# Designing an antibody Fv against PurS

The target was phosphoribosylformylglycinamidine synthase subunit PurS from an unclassified Synechococcus.

Target sequence: MPRYQARVLVNLRSSVLDPAGEATRSAAFRLGVDGVSKLRIGKAVELELEAPDEDEARRRLELLSDRLLANPVIENWTLELQQA

Starting heavy chain (HC) and light chain (LC) variable domains, each numbered sequentially: VH: EVQLQESGPSLVKPSQTLSLTCSVTGDSITESIWSWIRKFPGNKLEYMGYISPSGITDYHPSLKSRISITRDTSKNQYYLQLNSVTTEDTATYYCARRYGGYWGQGTSVTVSS VL: DIVLTQSPATLSVTPGDSVSLSCRASQSVNKDLHWYQQKSHESPRLLIKYATTLHSGIPSRFSGSGSGTDFTLSINSVETEDFGMYFCQQSNSSLYTFGGGTKLEIK

Predicted structure:
């Protein structure tokens, strides 16, 4: 059965305030790093799975991401997938 | 085998709300992403939007002000509601599962006085 | 958002001919490009997924190629049941878009 490597990037929705991102942006200005107009912080989840094909791998990973890896009310996610 | 079937009225008057049902067998609607797609006269296809396993929706930008996709998990059905229709909404409407190539047979809807 | 332009709009052929249908994306969709066939009064039928992968149950005379912005559906030795509409569809965005279609018709 084919093996896939996946990365799920989870970020706050653009409409959701990101206090950690804004605090980091402020700290960047204090370090002398100018010109950062936008800074938002998220998480990356890396995993491997076995699935019969890429369609099924994506379906299962989307289910996992939507139900478990992200809080769907305040976060969105993106999926990067490749066959190992 | 996953099967989808659309149902609803074939004729809707302008300014009314179009309501369609997709009945799903062979899969749970809480375990996949489910979509509505329509085909206009002249064979143009438009992806209208989807509902996720957790119930989150997203819609084509041109439809966001008047579209709603909802579901009833106890009936294994999901729904399309399109408000304030015009003759430009005349189309064949399909429900589809995001992966695997599963589509309903389509239902023809005419918007006319 | 992501525009898919199919050409030609109409392709008239005799059974037994081999044909190629083009789909061009307005920005890279990587390999996230799929091909559908739709005959009159039928729902769309998935032929090729992820640019090159033949869907289960689809005859091997169908093949796909390309990546990024330029994609091709090829039909080797067209059969009478192959006449109908062909659409490309991208899934690089969660809100999918479709090409305008190519009509394959008998000459």
């Amino acid at each position: 059965m084919p093996r896939y490597q996946a990365r799920v990037l989870v970020n706050l929705r653009s409409s959701v305030l990101d206090p950690a991102g804004e605090a980091t942006r402020s700290a960047a200005f204090r370090l002398g790093v100018d010109g950062v107009s936008k800074l938002r912080i998220g998480k990356a989840v890396e995993l491997e799975l076995e699935a019969p094909d890429e369609d099924e791998a994506r379906r299962r990973l989307e289910l996992l991401s939507d139900r478990l890896l992200a809080n769907p009310v305040i976060e969105n996610w993106t999926l990067e997938l490749q066959q190992a | 085998e996953v099967q989808l079937q659309e149902s609803g009225p074939s004729l809707v008057k302008p300014s009314q709300t179009l309501s369609l049902t997709c009945s799903v067998t062979g899969d749970s609607i809480t375990e996949s992403i489910w979509s509505w797609i329509r085909k206009f006269p002249g064979n143009k296809l438009e992806y209208m939007g989807y509902i996720s396993p957790s119930g989150i929706t997203d819609y084509h930008p041109s439809l966001k002000s008047r579209i709603s996709i909802t579901r009833d998990t106890s009936k294994n059905q999901y729904y399309l509601q399109l408000n304030s229709v015009t003759t430009e909404d005349t189309a064949t409407y399909y429900c589809a599962r995001r992966y695997g190539g599963y589509w309903g047979q389509g239902t023809s809807v005419t918007v006319s006085s | 958002d992501i525009v898919l332009t199919q050409s030609p709009a109409t392709l008239s052929v005799t059974p037994g001919d081999s044909v190629s249908l083009s789909c061009r994306a307005s920005q890279s969709v990587n390999k996230d490009l799929h091909w559908y066939q739709q005959k009159s009064h039928e729902s769309p039928r998935l032929l090729i997924k992820y640019a090159t992968t033949l869907h289960s149950g689809i005859p091997s005379r169908f093949s796909g190629s390309g990546s990024g912005t330029d994609f091709t559906l090829s039909i080797n030795s067209v059969e009478t049941e192959d006449f109908g509409m062909y659409f490309c569809q991208q899934s690089n965005s969660s809100l999918y878009t479709f090409g305008g279609g190519t009509k394959l018709e008998i000459k």

All structures and binding outcomes here were predicted by computer rather than measured.

## Round 1: LC Y50A

LC Y50A shortened Tyr50 in CDR-L2, which lay against target Glu54, Asp55 and Arg58 and hydrogen-bonded to Asp55. The variant was predicted to engage the target far less tightly than the starting design, which remained the incumbent. It could not be placed reliably on the target, probably because alanine supplied neither the broad ring nor the hydroxyl.

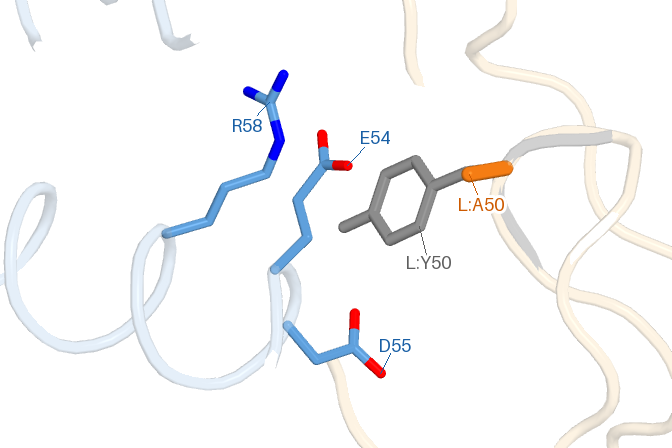
LC Y50A laid onto the earlier pose near target Glu54, Asp55 and Arg58, with the old side chain gray, the new one orange and target residues blue. Only one of the repeated predictions is pictured each time, with dashes for its possible hydrogen bonds; the text goes by what most predictions agree on, which may be fewer bonds.

## Round 2: HC S32G/S54R and LC K31R

Before these substitutions, HC Ser32 in CDR-H1 hydrogen-bonded to target Arg59, and HC Ser54 in CDR-H2 to target Asp66. LC Lys31 in CDR-L1 formed a salt bridge with target Glu54, close to Arg58.

For this variant, the predicted strength of binding shrank, and the incumbent stayed. No dependable complex emerged. Losing both serine hydroxyls may have mattered, but the three effects could not be separated.

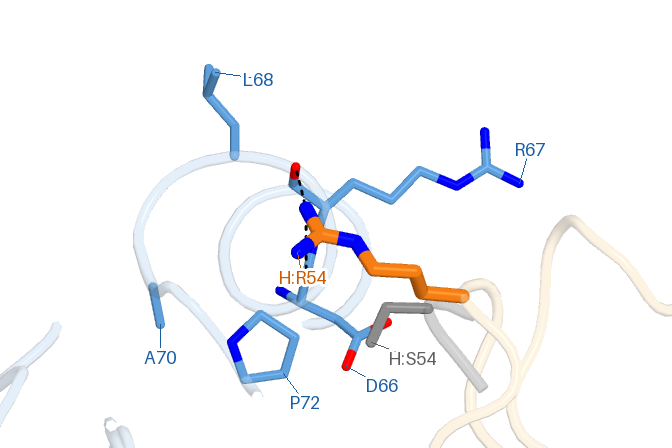
HC S54R near target Asp66, Arg67 and Pro72.

## Round 3: HC T30Q/P53E/Y99H

This round altered all three HC CDRs. Thr30 had hydrogen-bonded to target Arg67, and Pro53 had rested on target Leu63 and Asp66. HC Tyr99 had spanned target Asp55, Arg58, Arg59 and Glu62, hydrogen-bonding to the last.

In the prediction, the substitutions appeared to impair binding severely, and they were dropped. The variant's placement was uncertain. A glutamate near target Asp66 could have been repelled, and histidine may have lacked tyrosine's reach, though neither was tested alone.

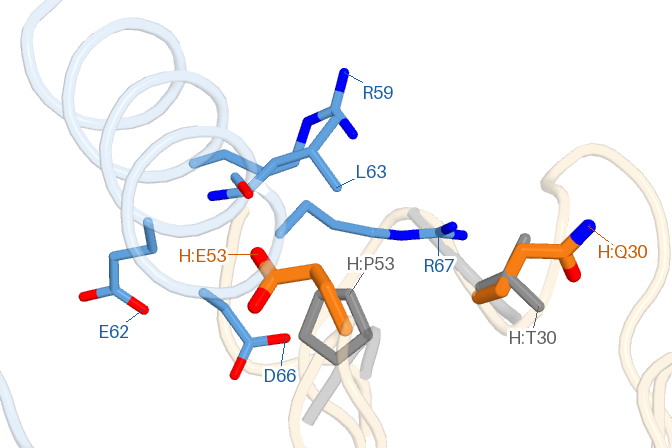
HC T30Q/P53E laid onto the earlier pose near target Leu63, Asp66 and Arg67.

## Round 4: HC S52R

Arginine replaced HC Ser52, a CDR-H2 residue that hydrogen-bonded to target Asp66. The computed effect was favorable for binding, and the variant became the incumbent.

HC Arg52 lay along target Asp66 and formed a salt bridge with it, while HC Pro53 gained contact with target Arg67. These gains apparently outweighed the nearby positive charge of target Arg13 and two losses: the contact of HC Ile56 with target Pro72, and the salt bridge from HC Arg98 to target Glu62.

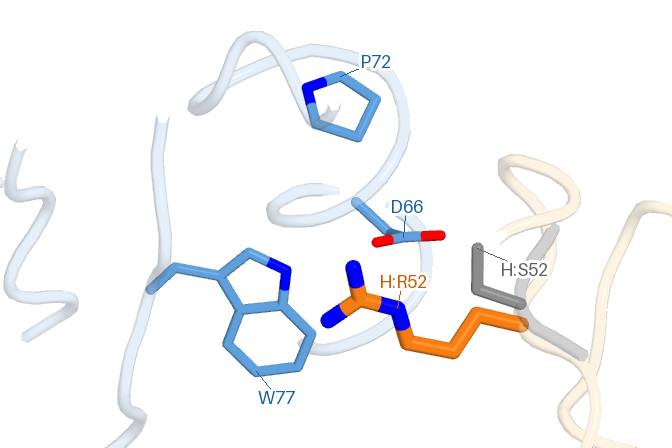
HC S52R near target Asp66, Pro72 and Trp77.

## Round 5: LC S94K

LC S94K lengthened Ser94 in CDR-L3, which had no persistent contact with the target. Against the incumbent, predicted binding was roughly a tie, and the substitution was not kept. The lysine only grazed target Trp77, presumably too lightly to matter.

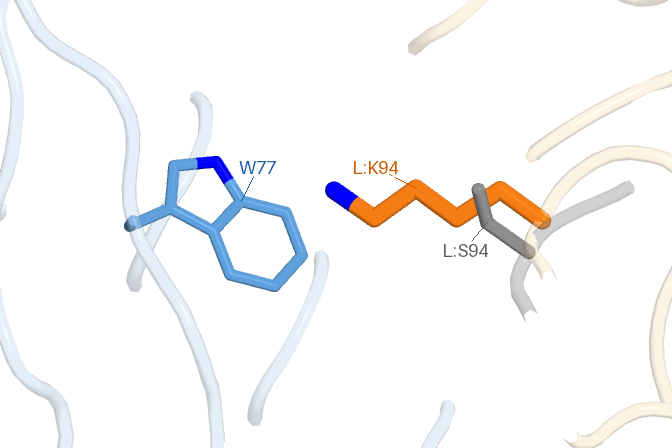
LC S94K near target Trp77.

## Round 6: HC R52L/S54T and LC Y50M

Two of the replaced residues, HC Arg52 and Ser54, held target Asp66, with the serine also touching target Pro72. The third, LC Tyr50, covered target Glu54, Asp55 and Arg58.

With these substitutions, modelled binding suffered greatly, and the incumbent stood. The new contacts could not be assigned with confidence. Leucine could not form a salt bridge, and methionine lacked both ring and hydroxyl. Given round 1, losing the tyrosine may have been enough by itself.

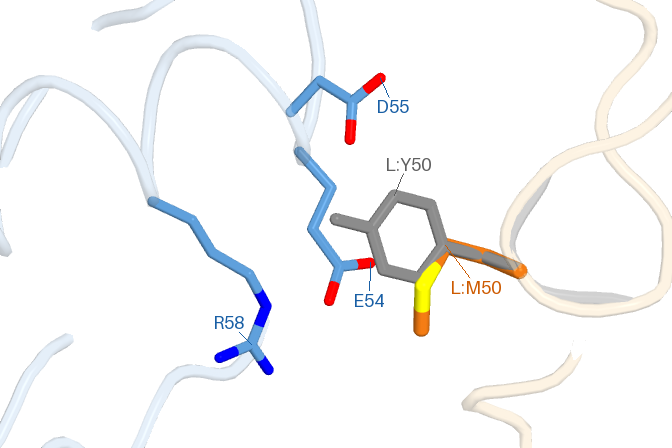
LC Y50M laid onto the earlier pose near target Glu54, Asp55 and Arg58.

## Round 7: HC P53G

Glycine replaced HC Pro53, which nestled against target Leu63, Asp66 and Arg67. The binder bearing P53G was expected to engage the target far less tightly than the incumbent and was discarded.

No well-defined binding arrangement was found. Proline offers a nonpolar surface and restricts the backbone, so glycine probably cost both direct contact and the loop shape that presented HC Arg52 and Ser54.

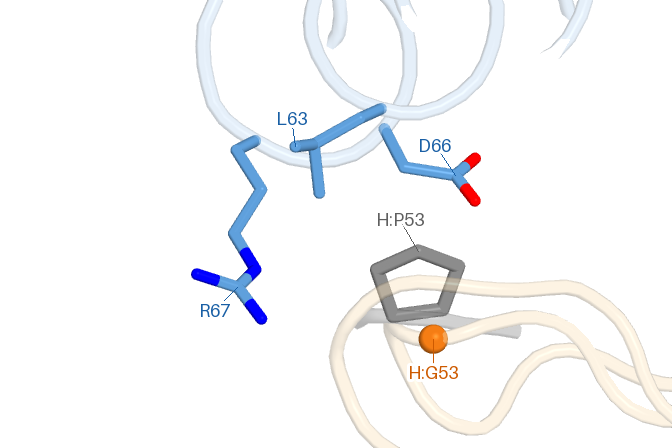
HC P53G near target Leu63, Asp66 and Arg67.

## Round 8: LC Y50F

LC Y50F removed only the hydroxyl of Tyr50, the residue that hydrogen-bonded to target Asp55 and also touched Glu54 and Arg58. The computed strength of binding fell sharply, so tyrosine stayed.

The variant had no trustworthy position on the target. Since phenylalanine kept the ring, the result suggested that the hydroxyl's bond to the target carboxylate was central to this position.

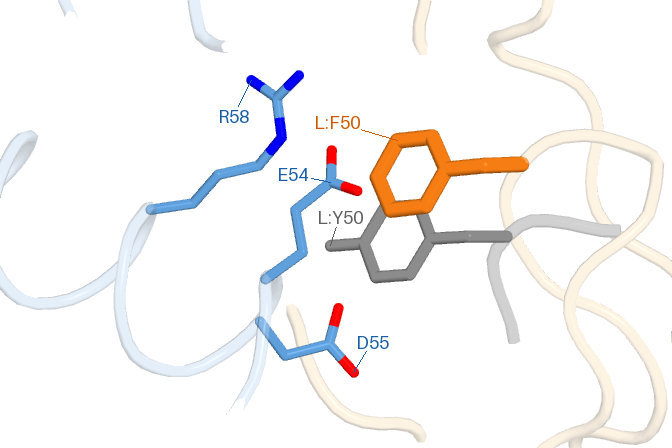
LC Y50F near target Glu54, Asp55 and Arg58.

## Round 9: HC R97S

Serine replaced HC Arg97 in CDR-H3, whose positive charge sat close to that of target Arg59. The substitution appeared to impair predicted binding greatly and was not adopted.

The modelled complex was unreliable, and the earlier contacts did not explain the loss, since removing a like charge might have been expected to help. The arginine may instead have supported the shape of CDR-H3.

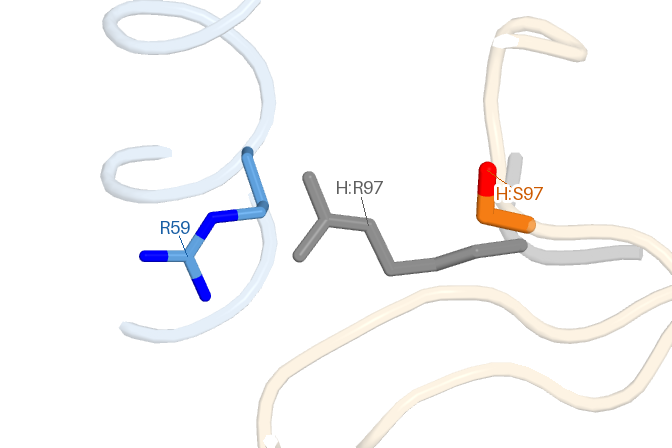
HC R97S laid onto the earlier pose near target Arg59.

## Round 10: HC E31L/T57S and LC N92K

Among the residues replaced, HC Glu31 in CDR-H1 touched target Leu63 and hydrogen-bonded through its backbone to target Arg59. HC Thr57 in CDR-H2 and LC Asn92 in CDR-L3 had no lasting target contacts. The predicted effect was favorable for binding, and all three substitutions entered the incumbent.

HC Leu31 kept the glutamate's contacts, and the other two positions remained unengaged. HC Thr30 lost its backbone bond to target Arg67, and LC Lys49 its salt bridge to target Asp53. Leucine plausibly suited nonpolar target Leu63 better than glutamate had, but no variant isolated its contribution.

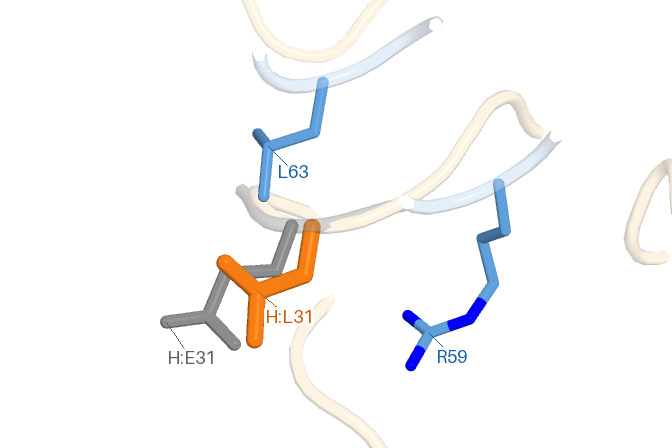
HC E31L near target Arg59 and Leu63.

## Round 11: HC R52V

Valine replaced HC Arg52, which paired with target Asp66 while lying near target Arg13. In computed binding, the advantage went to the incumbent, which was retained.

Valine still touched target Asp66 but offered no opposite charge. Together with round 4, this suggested that the salt bridge was worth more than any repulsion from target Arg13.

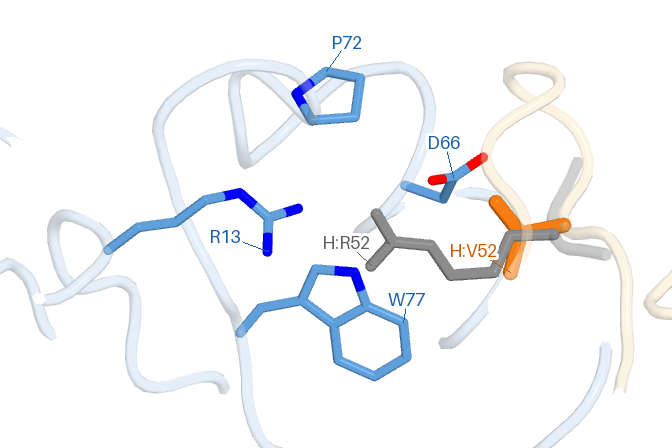
HC R52V near target Arg13, Asp66, Pro72 and Trp77.

## Round 12: HC L31Y/S32D

These substitutions changed neighbors in CDR-H1. HC Leu31 touched target Leu63, and both its backbone and HC Ser32 hydrogen-bonded to target Arg59. Predicted binding suffered heavily, and neither change was kept.

HC Tyr31 preserved leucine's contacts, but HC Asp32 merely rested against target Arg59, with no hydrogen bond or salt bridge. HC Ile33 gained contact with target Glu62, while LC Lys31 lost its pairing with target Glu54 and its proximity to Arg58. An unpaired carboxylate at the interface may have been costly, although tyrosine's bulk could also have contributed.

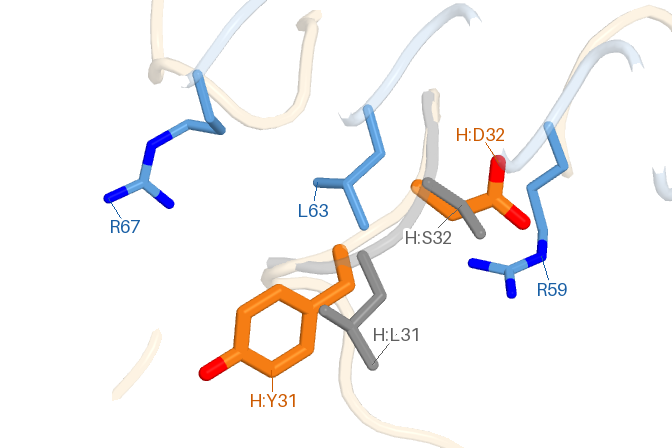
HC L31Y/S32D near target Arg59, Leu63 and Arg67.

## Round 13: LC K31Y/D32L

This round removed two charges from CDR-L1. LC Lys31 formed a salt bridge with target Glu54 but sat near target Arg58, and LC Asp32 lay near the like charge of Glu54. The variant was predicted to engage the target more tightly than the incumbent and replaced it.

LC Tyr31 leaned on target Glu54 and hydrogen-bonded to both Glu54 and Arg58, which LC Leu32 only brushed. A hydroxyl can both donate and accept hydrogen bonds, so tyrosine probably suited this patch of mixed charge. Relief of repulsion may also have helped, and the credit could not be divided.

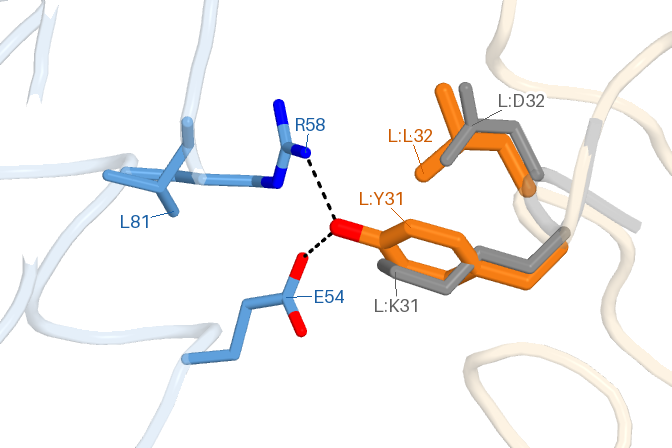
LC K31Y/D32L near target Glu54, Arg58 and Leu81.

## Round 14: HC S54I

Isoleucine replaced HC Ser54, which touched target Pro72 and bonded to target Asp66 through both backbone and side chain. The modelled strength of binding shrank, and serine was retained.

Isoleucine kept the backbone bond and lay against both target residues. Its added nonpolar surface apparently did not repay the lost hydroxyl bond.

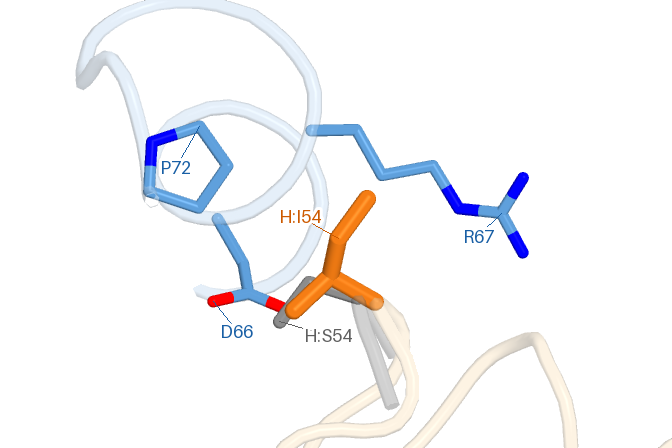
HC S54I near target Asp66, Arg67 and Pro72.

## Round 15: HC S54N and LC Y31N

Asparagine replaced both HC Ser54, a hydrogen-bond partner of target Asp66, and LC Tyr31, a partner of target Glu54 and Arg58. The pair appeared to impair computed binding severely and was rejected.

HC Asn54 touched target Asp66 and Pro72 without even the backbone bond, and LC Asn31 scarcely reached target Glu54. Polarity alone seemed insufficient without suitable length and geometry, though each site's share of the loss was unknown.

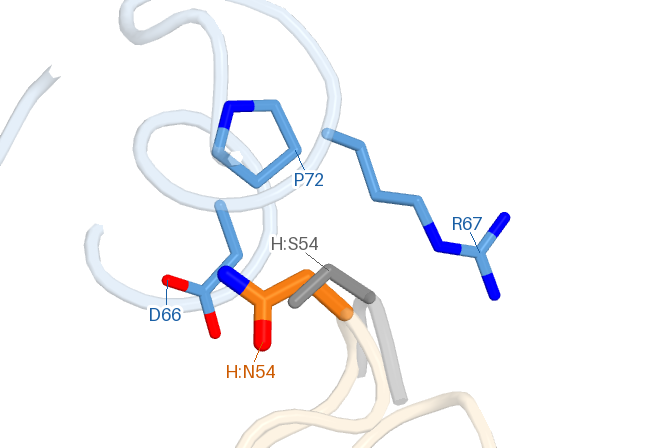
HC S54N near target Asp66, Arg67 and Pro72.

## Round 16: HC I33R

Arginine replaced HC Ile33 in CDR-H1, which by now rested against target Glu62. The predicted effect was unfavorable for binding, so isoleucine stayed.

HC Arg33 formed a salt bridge with target Glu62. Target Arg59 gained a salt bridge with HC Asp27 and contact with HC Arg97, but lost its bond to the HC Leu31 backbone. That rearrangement, along with the cost of stripping water from charged groups, may have outweighed the new ion pairs.

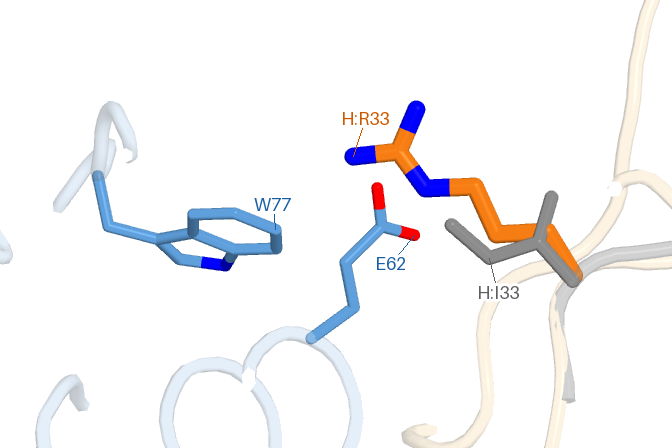
HC I33R near target Glu62 and Trp77.

## Round 17: HC I56R and LC Y31A/L32Y

Before these substitutions, HC Ile56 in CDR-H2 was again touching target Pro72. LC Tyr31 hydrogen-bonded to target Glu54 and Arg58, which LC Leu32 skimmed. In predicted binding, the advantage lay with the incumbent, and it was kept.

HC Arg56 held the contact with target Pro72 and bonded to its backbone, but approached positively charged target Arg13. LC Ala31 made no stable contact, while LC Tyr32 touched and hydrogen-bonded to target Arg58. Releasing target Glu54 or adding repulsion near Arg13 could each have explained the decline.

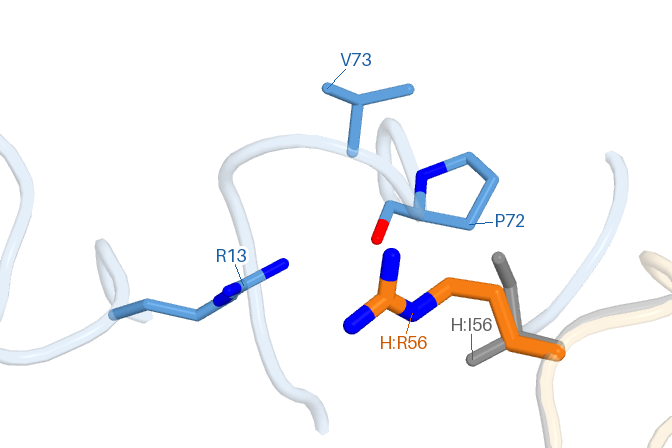
HC I56R near target Arg13, Pro72 and Val73.

## The final design and what the target wants

The best design overall came from round 13 and carried HC E31L/S52R/T57S and LC K31Y/D32L/N92K. It was predicted to bind far better than the starting design, with a confidently modelled interface.

Final sequence: VH: EVQLQESGPSLVKPSQTLSLTCSVTGDSITLSIWSWIRKFPGNKLEYMGYIRPSGISDYHPSLKSRISITRDTSKNQYYLQLNSVTTEDTATYYCARRYGGYWGQGTSVTVSS VL: DIVLTQSPATLSVTPGDSVSLSCRASQSVNYLLHWYQQKSHESPRLLIKYATTLHSGIPSRFSGSGSGTDFTLSINSVETEDFGMYFCQQSKSSLYTFGGGTKLEIK

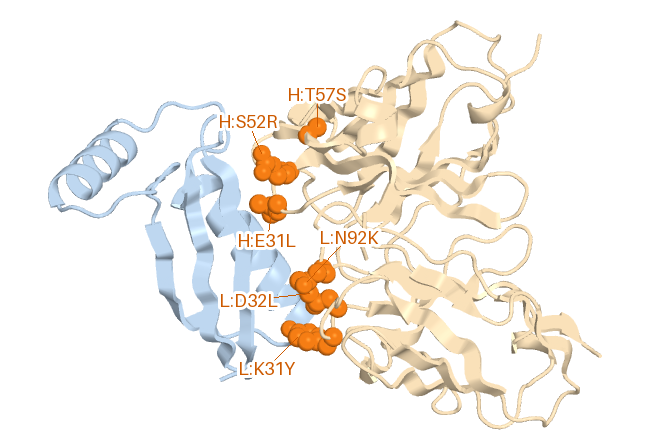
The whole final complex, with the target pale blue, the binder pale orange and side chains that differ from the start as orange spheres.

The predictions favored a binder that followed the target's charged helical surface from Glu54 to Arg67. Around target Asp66, they favored arginine at HC 52 for a salt bridge, rigid proline at HC 53 and a small hydroxyl-bearing serine at HC 54. Around target Glu54, Asp55 and Arg58, they favored hydrogen-bonding tyrosines at LC 50 and LC 31, the latter introduced alongside uncharged LC Leu32. Framework residue LC Lys49 also paired with target Asp55.

Between these patches, the favored design set nonpolar HC Leu31 and Ile33 against target Leu63 and Glu62, respectively, and kept hydrogen bonds from HC Ser32 to target Arg59 and from HC Tyr99 to target Glu62. Of these binder positions, only HC 33 was tested alone.

The predictions argued against removing the hydroxyls of LC Tyr50 or HC Ser54, loosening CDR-H2 with glycine, or judging a residue by charge alone. Adding a salt bridge at HC 33 and removing a like charge at HC 97 both weakened predicted binding.